# Side-chain swaps in an antibody Fv against immunoglobulin superfamily member 5

The target, the Ig-like V-type domain of human immunoglobulin superfamily member 5: NEVIEGPQNARVLKGSQARFNCTVSQGWKLIMWALSDMVVLSVRPMEPIITNDRFTSQRYDQGGNFTSEMIIHNVEPSDSGNIRCSLQNSRLHGSAYLTVQ

The starting Fv: VH: QVQLVQSGAEVKKPGASVKVSCKASGYTFTDYDIHWVRQAPGQGLEWMGYIDRGNGIAKYAQNFQDRVTMTRDTSISTAYMELSRLRSDDTAVYYCARENDAYTNEGFAYWGQGTTVTVSS VL: DIVMSQSPSSLSASVGDRVTITCKSSQSEVYSEVIKATLAWYQQKPGKSPKLLIYWGSTRASGVPDRFSGSGSGTDFTLTISSLQPEDFATYYCQQSINTVTFGQGTKLEIK

A model of the two together, with the target as the first chain:
């Protein structure tokens, strides 16, 4: 299992949503999403484990690969920072930067 | 190789503040967070917080939120931890530490040598 | 914050013994995989900084002898030393690092 395609940098307006995708190969067991090194969302194939009103997820099938979409609601400038998706027990990850203006 | 070298021992009176420095070398300073951990005599390890590698904003353990400030000076690859309104139970060895990897939770592989802070009247 | 409760607080053992130290998470078993993904074990000798032994629950850090192993499921995570050596007498700590970092209270391993 591996991160096939990580999130992309985003610039979003204060108060709007920010969306980040992480596409992983089959056989994964846990995806962790971090904002500024804080895990804000984690998902297993069937259910989220860590989530809240501001950090939610959607999932998509892309030709047999799995895409996790993290959605950050009502963003504030203090949310600006590193976005990271990572797999359980792996150094493989995707990184991006969120800028809230 | 990676080294974290801390400032020397401090003796303080209750009510004072202490600022401990941690100078990093052997890696790109802004690629990794710096964590602070303390250990009172005969006690276990207690995490105090960290300063974020990217934006320099600190996150603090709840117990220290009111009294700790963590900062850095990237021009000299140095992190700082300042603890105010010292009490006798703040007597401890204070460590800075860096994670093994910037992107995964691989534990703290690199530690400073520790700075003994003694708070006594 | 996630509490990591270590047991035993101390133990005495002889060189050659097999030793097991347990760290229990305050979170439910649903969090088992997330906890394991951030779980580390440290060895600390008097007057010295902690030394990382295990991360990701079961992966040995560089230079750590293979007599040290980590495992765990549910809420219980263990460090095992398969054949105790004289240099292994120390205090051991578990650590989780999901968002905040919390250490177990430590287990002091003494020579019998």
């Amino acid at each position: 299992n591996e991160v096939i395609e990580g999130p992309q940098n985003a610039r979003v307006l204060k108060g709007s949503q920010a969306r980040f995708n992480c596409t992983v190969s089959q056989g994964w067991k846990l995806i962790m999403w971090a904002l500024s090194d804080m895990v804000v969302l984690s998902v297993r194939p069937m259910e989220p484990i860590i989530t809240n009103d501001r950090f939610t997820s959607q999932r998509y099938d892309q030709g047999g690969n799995f895409t996790s979409e993290m959605i950050i609601h009502n963003v504030e400038p203090s949310d600006s920072g590193n976005i990271r998706c990572s797999l359980q027990n792996s150094r493989l990850h995707g990184s991006a930067y969120l800028t809230v203006q | 190789q990676v080294q974290l070298v801390q400032s020397g021992a401090e003796v303080k009176k209750p009510g004072a503040s202490v600022k401990v420095s941690c100078k990093a070398s052997g890696y790109t300073f802004t690629d990794y967070d710096i964590h602070w951990v303390r250990q009172a005599p005969g006690q276990g390890l207690e995490w105090m917080g960290y300063i974020d590698r990217g934006n320099g904003i600190a996150k603090y353990a709840q117990n220290f939120q009111d009294r700790v400030t963590m900062t850095r000076d990237t021009s000299i690859s140095t992190a700082y931890m300042e603890l105010s309104r010292l009490r006798s139970d703040d007597t401890a060895v204070y460590y800075c530490a860096r994670e093994n990897d910037a992107y995964t939770n691989e534990g703290f592989a690199y530690w400073g040598q520790g700075t003994t802070v003694t708070v006594s009247s | 914050d996630i509490v990591m409760s270590q047991s035993p607080s101390s133990l005495s053992a002889s060189v050659g013994d097999r030793v097991t130290i347990t760290c229990k998470s305050s979170q439910s078993e649903v969090y088992s995989e997330v906890i394991k993904a951030t779980l580390a074990w440290y060895q600390q000798k008097p007057g010295k900084s902690p030394k990382l032994l295990i991360y990701w629950g079961s992966t040995r850090a560089s230079g750590v002898p293979d007599r040290f192993s980590g495992s765990g499921s549910g809420t219980d995570f263990t460090l095992t030393i398969s054949s105790l050596q004289p240099e292994d007498f120390a205090t051991y700590y578990c650590q989780q690092s999901i968002n905040t970092v919390t250490f177990g209270q430590g287990t002091k391993l003494e020579i019998k």

The modelled site covered target strands bearing Met32, Met38, Val39, Arg84 and Tyr97, along with loops around Asp37, Thr51 and Arg91. Numbering is sequential along each chain, rather than by an antibody scheme.

All structures and binding effects here came from computation, not measurement. Each mutant was built on, and compared with, the best design so far, called the incumbent.

## The light-chain loops

The first mutant carried light-chain E33Y in CDR-L1. The starting Fv could not be placed reliably on the target, so Glu33 had no known partners. In this mutant, the predicted hold on the target was weaker, and the start remained the incumbent. Placement stayed uncertain, leaving no contacts to explain the result.

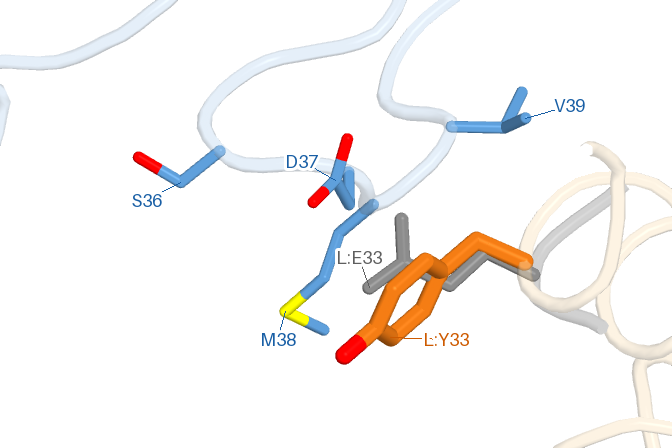
Light-chain E33Y with target Ser36, Asp37, Met38 and Val39, the old binder overlaid on the new pose (old side chain gray, new orange, target blue). Only one of the repeated predictions is pictured each time, with dashes for its possible hydrogen bonds; the text follows the consensus of the predictions, so the two can differ.

Light-chain W56N exchanged a bulky CDR-L2 ring, its partners also unknown, for a small amide. What the swap did was reduce predicted binding, and it was dropped. Again, no dependable structure offered a reason.

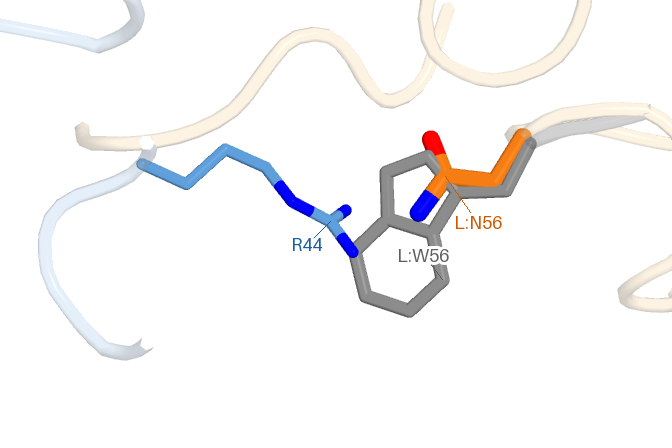
Light-chain W56N with target Arg44, the old binder overlaid on the new pose.

Light-chain V30L/S97Q lengthened side chains in CDR-L1 and CDR-L3, neither with assignable contacts. The likely effect was much stronger predicted binding, and this mutant became the incumbent. The Fv now took a defined position. Its Leu30 grazed target Arg44 and Ile49, while its Gln97 hydrogen-bonded to the backbone of target Asp37 and paired backbone to backbone with target Val39. Such directional bonds may have helped orient the Fv, but neither swap was tested alone.

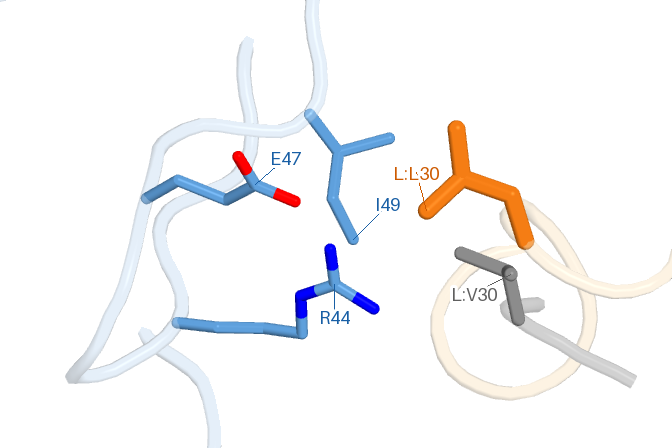
Light-chain V30L with target Arg44, Glu47 and Ile49.

Light-chain W56Y/Q97Y replaced that glutamine along with Trp56, which lay against target Asn89 and Ser90. The mutant was predicted to bind far worse and was discarded. Its placement was unreliable. A rigid tyrosine may have fitted poorly where glutamine had reached the target backbone, though losing the tryptophan could also have mattered.

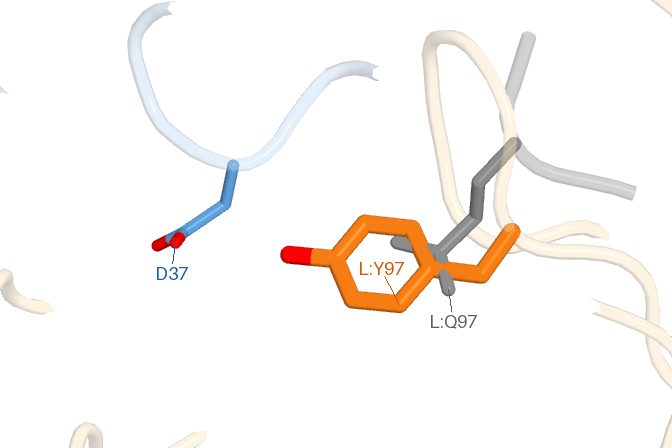
Light-chain Q97Y with target Asp37.

Light-chain A37S added a hydroxyl to a CDR-L1 alanine that rested on target Met32. The computed hold on the target was far weaker, so the incumbent stayed. No trustworthy binding geometry emerged, and the contacts did not explain so large a loss from so small a change.

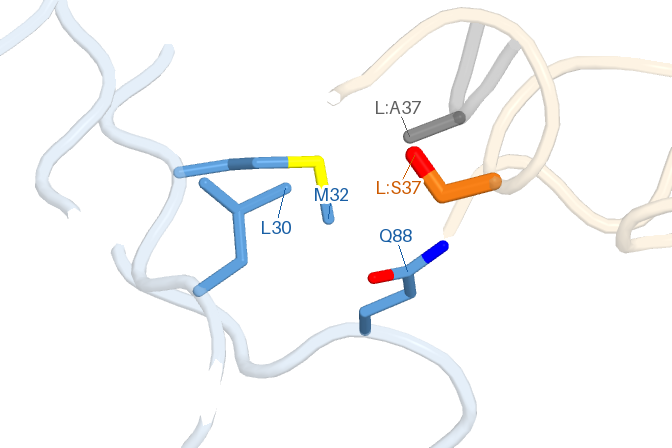
Light-chain A37S with target Leu30, Met32 and Gln88.

## The heavy-chain loops and CDR-L3

Heavy-chain R53H/T104Y altered Arg53 in CDR-H2, which formed a salt bridge with target Asp37, and Thr104 in CDR-H3, which leaned on target Arg91. What the pair did was sharply reduce predicted binding, and it was rejected. New contacts could not be assigned. Histidine is shorter than arginine and mostly neutral, so a lost salt bridge was plausible, as was crowding by the tyrosine.

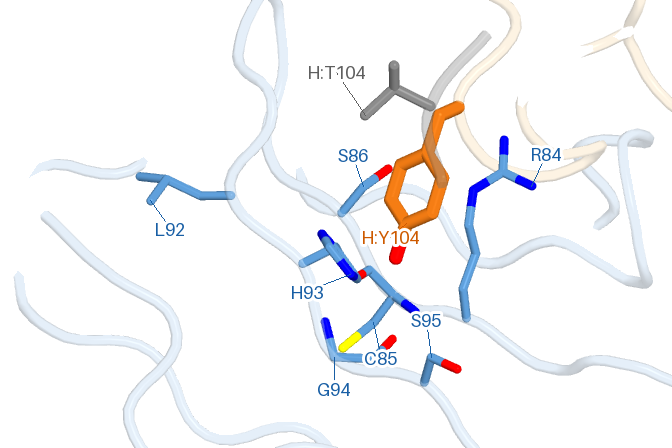
Heavy-chain T104Y overlaid on the earlier pose, with target Arg84, Ser86, His93 and Ser95.

The next mutant joined heavy-chain E99Y to light-chain N99L. Heavy-chain Glu99 pressed against target Asp37 despite their shared negative charge. Light-chain Asn99 paired with the backbone of target Val39, and both touched target Thr51 and hydrogen-bonded to its backbone. The expected effect was weaker binding, and the incumbent stood.

The tyrosine still touched target Asp37. The leucine kept the Val39 pairing and lay against target Val40 and Thr51, but lost the bond to Thr51. Elsewhere, light-chain Val34 gained target Met32, while heavy-chain Asp33 lost its bond and packing with target Asp37. The lost hydrogen bonds may have outweighed any relief of repulsion.

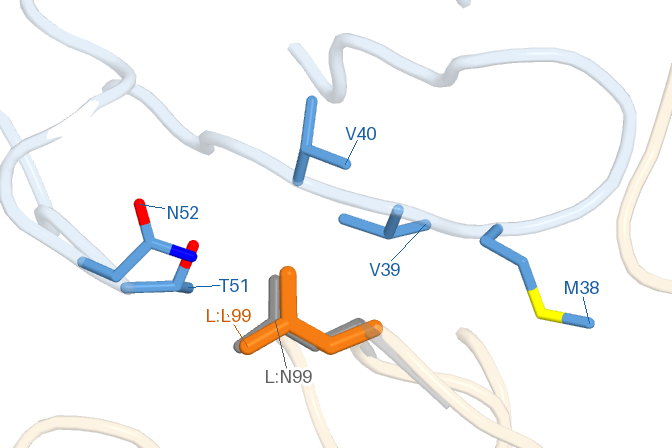
Light-chain N99L with target Val39, Val40 and Thr51.

Heavy-chain G54E put a charged side chain on a CDR-H2 glycine that only brushed target Tyr97. This mutant bound far worse in the prediction and was set aside. It had no well-defined position, but the loop may have needed glycine's small size or backbone freedom.

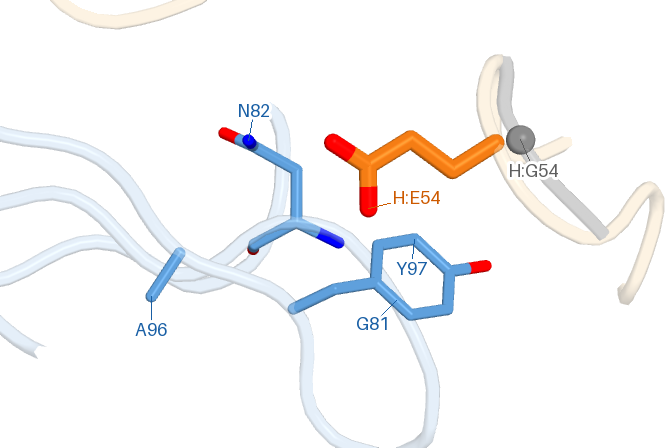
Heavy-chain G54E overlaid on the earlier pose, with target Gly81, Asn82, Ala96 and Tyr97.

Heavy-chain E106D and light-chain Q97N together shortened each side chain by a methylene. The glutamate had formed a salt bridge with target Arg91, and the glutamine had bonded to the target backbone at Asp37 and Val39. The modelled hold was far weaker, and neither swap was kept. The Fv could no longer be placed with confidence. Because the functional groups were preserved, reach probably mattered at one or both positions.

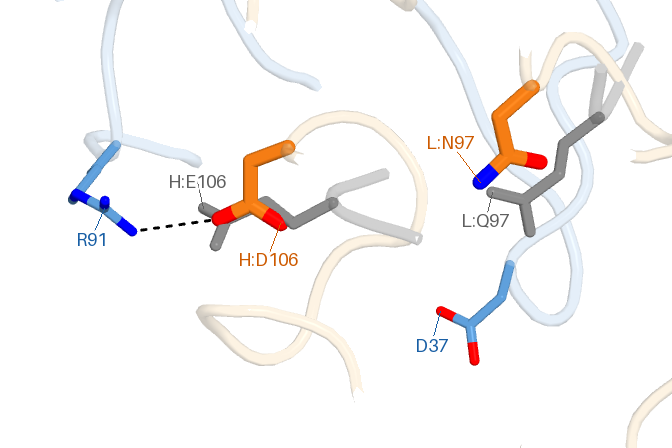
Light-chain Q97N and heavy-chain E106D with target Asp37 and Arg91.

## Around target Asp37 and the stretch from Arg84 to Ser95

Heavy-chain D33S was then combined with light-chain A37S. Asp33, in CDR-H1, touched target Asp37 and bonded to its backbone, bringing like charges together; light-chain Ala37 sat on target Met32. What this pair did was boost predicted binding, and it became the incumbent.

Heavy-chain Ser33 only skimmed target Asp37, while light-chain Ser37 kept the Met32 contact and hydrogen-bonded to target Gln88. Heavy-chain Tyr50 gained packing against target Asp37 and bonds to Asn82 and the Ser36 backbone. Heavy-chain His35, Asp52 and Asn55 lost bonds to target Asp37, Ser36 and Tyr97, respectively. Since A37S alone had fared badly on the same incumbent, D33S made the difference, plausibly by relieving repulsion. Whether A37S helped in its new setting remained open.

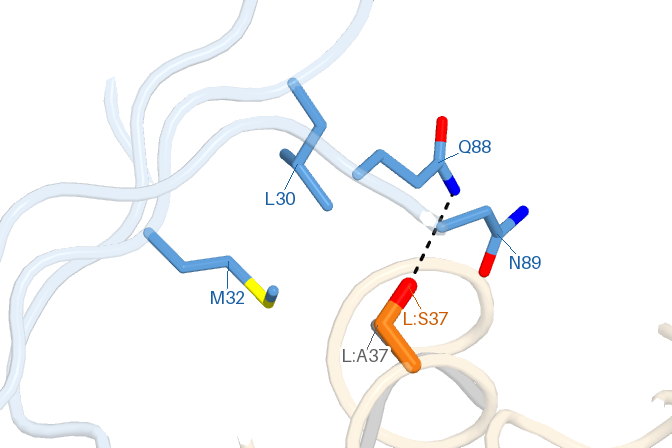
Light-chain A37S with target Leu30, Met32, Gln88 and Asn89.

Light-chain E33M/W56Q changed Glu33, in faint contact with target Leu30, Arg44 and Gln88, and Trp56, which covered target Asn89 and Ser90. The likely effect was that predicted binding stayed about the same, so the incumbent was retained. The methionine lay against target Lys29 and Leu30, while the glutamine kept only Asn89. Heavy-chain contacts also shifted, gaining bonds to target Ser80 and Tyr97 and losing those to Asn82. Gains and losses may have cancelled.

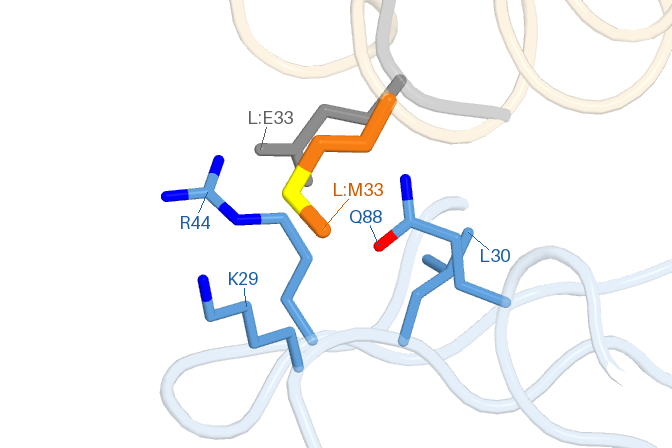
Light-chain E33M with target Lys29, Leu30, Arg44 and Gln88.

Heavy-chain Y103R replaced a CDR-H3 tyrosine that rested on target His93 and Ser95 and bonded through its backbone to target Arg84. The mutant was predicted to bind far worse and was dropped. The Fv sat differently, with the new arginine near the like-charged target Arg54. Losing the ring, or bringing positive charge toward target Arg84 and Arg91, may have disfavored the earlier arrangement.

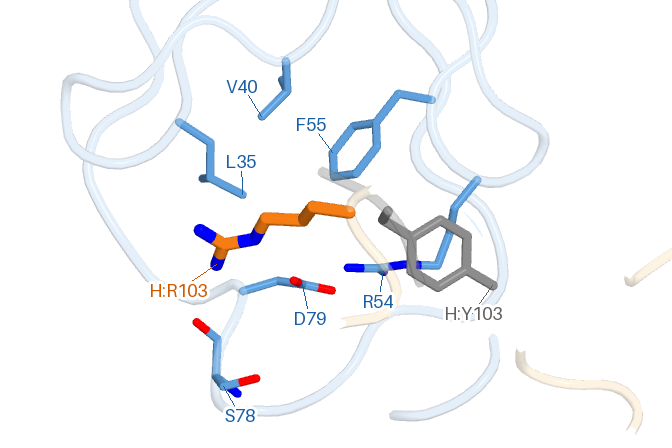
Heavy-chain Y103R with target Leu35, Val40, Arg54 and Phe55, the old binder overlaid on the new pose.

## CDR-H2 and the CDR3 loops

Heavy-chain D52V removed a CDR-H2 aspartate that hydrogen-bonded to target Asn82 and Tyr97 but lay close to target Asp37. In this mutant, the predicted hold was stronger, and it became the incumbent. The valine nestled against target Ser36. Heavy-chain Asn55 picked up a bond to target Tyr97, and light-chain Trp56 reached target Arg91. Heavy-chain Tyr50 moved its packing from target Ser36 and Asp37 to Met38, giving up its bond to Asn82. Once again, removing an acid near target Asp37 seemed worth the cost in hydrogen bonds.

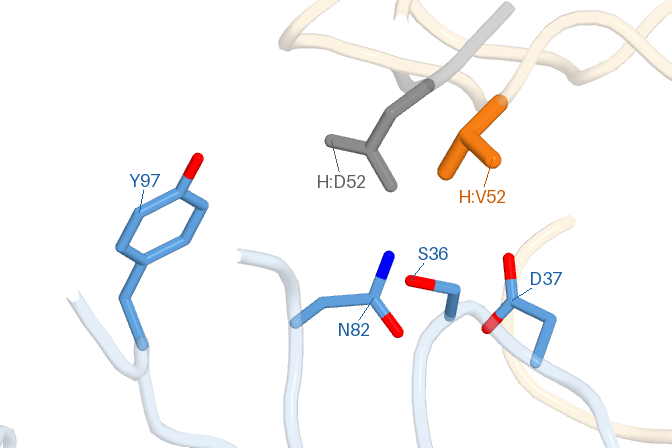
Heavy-chain D52V with target Ser36, Asp37, Asn82 and Tyr97.

Heavy-chain V52D/A102L reverted the valine beside target Ser36 and enlarged a CDR-H3 alanine that lightly touched target Asp37 and Arg84. What the swaps did was reduce computed binding, and the incumbent stayed. The aspartate again sat near target Asp37, and the leucine found no lasting partner. Despite some gains elsewhere, heavy-chain Lys59 lost target Ser36 and Ser78. Renewed repulsion fitted the previous result, though the leucine may have contributed.

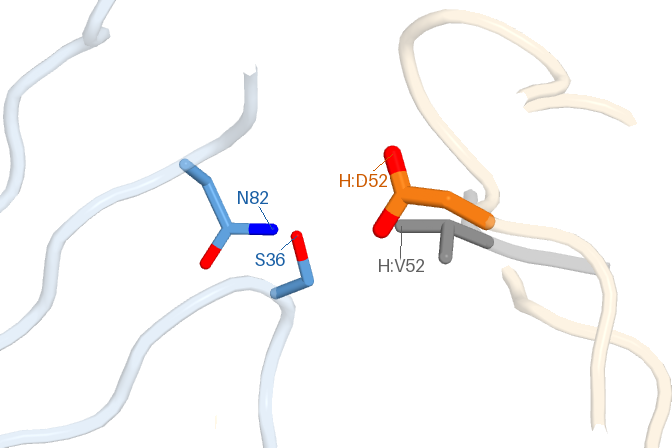
Heavy-chain V52D with target Ser36 and Asn82.

Heavy-chain D101G was paired with light-chain N99S. The aspartate lay against target Arg91 in a salt bridge, and the asparagine bonded to the target backbone at Val39 and Thr51. The expected effect was weaker binding, and the mutant was not kept. The glycine made no stable contact, while the serine retained the Val39 pairing and bonded to Thr51 without packing against it. Light-chain Tyr31, Ser37 and Thr38 also lost contacts with target Thr51, Gln88 and Val39, respectively. Either the missing salt bridge or the looser light-chain fit could have been responsible.

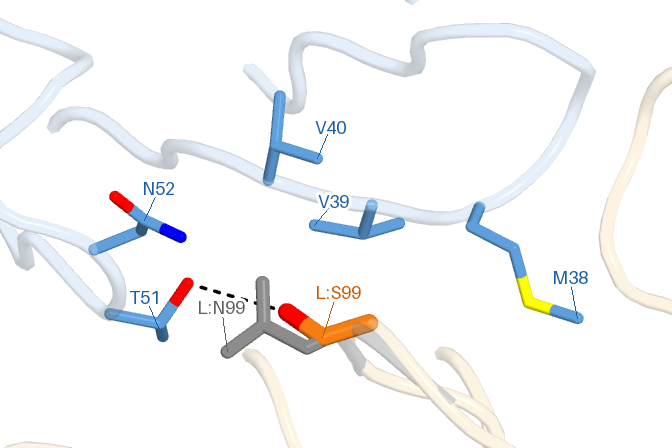
Light-chain N99S with target Val39, Val40 and Thr51.

## The whole interface

The best design carried heavy-chain D33S/D52V and light-chain V30L/A37S/S97Q. It was predicted to bind far better than the start, with a confidently modelled interface.

Its sequence: VH: QVQLVQSGAEVKKPGASVKVSCKASGYTFTDYSIHWVRQAPGQGLEWMGYIVRGNGIAKYAQNFQDRVTMTRDTSISTAYMELSRLRSDDTAVYYCARENDAYTNEGFAYWGQGTTVTVSS VL: DIVMSQSPSSLSASVGDRVTITCKSSQSELYSEVIKSTLAWYQQKPGKSPKLLIYWGSTRASGVPDRFSGSGSGTDFTLTISSLQPEDFATYYCQQQINTVTFGQGTKLEIK

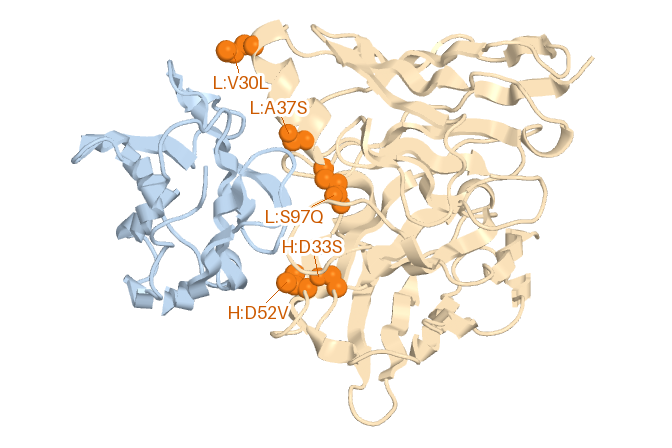
The final complex, target pale blue and binder pale orange, with side chains that differ from the start as orange spheres.

The predictions favored matching the target's charges. Near target Asp37, that meant compact, neutral residues at heavy-chain 33 and 52, with heavy-chain Arg53 supplying the opposite charge. Target Arg91 was met by acids, heavy-chain Asp101 and Glu106.

The favored packing placed heavy-chain Trp47 and Tyr50 on target Met38, heavy-chain Tyr103 on target His93, and light-chain Leu30, Tyr31 and Val34 along target Glu47 to Thr51. Amides were preferred at light-chain 97 and 99, although both were changed only in paired swaps, and Gln97 was not among the final contacts. Light-chain 33 and 56 tolerated a joint change to methionine and glutamine.

The predictions argued against acids at heavy-chain 33, 52 and 54, against arginine at heavy-chain 103 and, less certainly, against shortening the side chains that reached target Arg91 or the target backbone.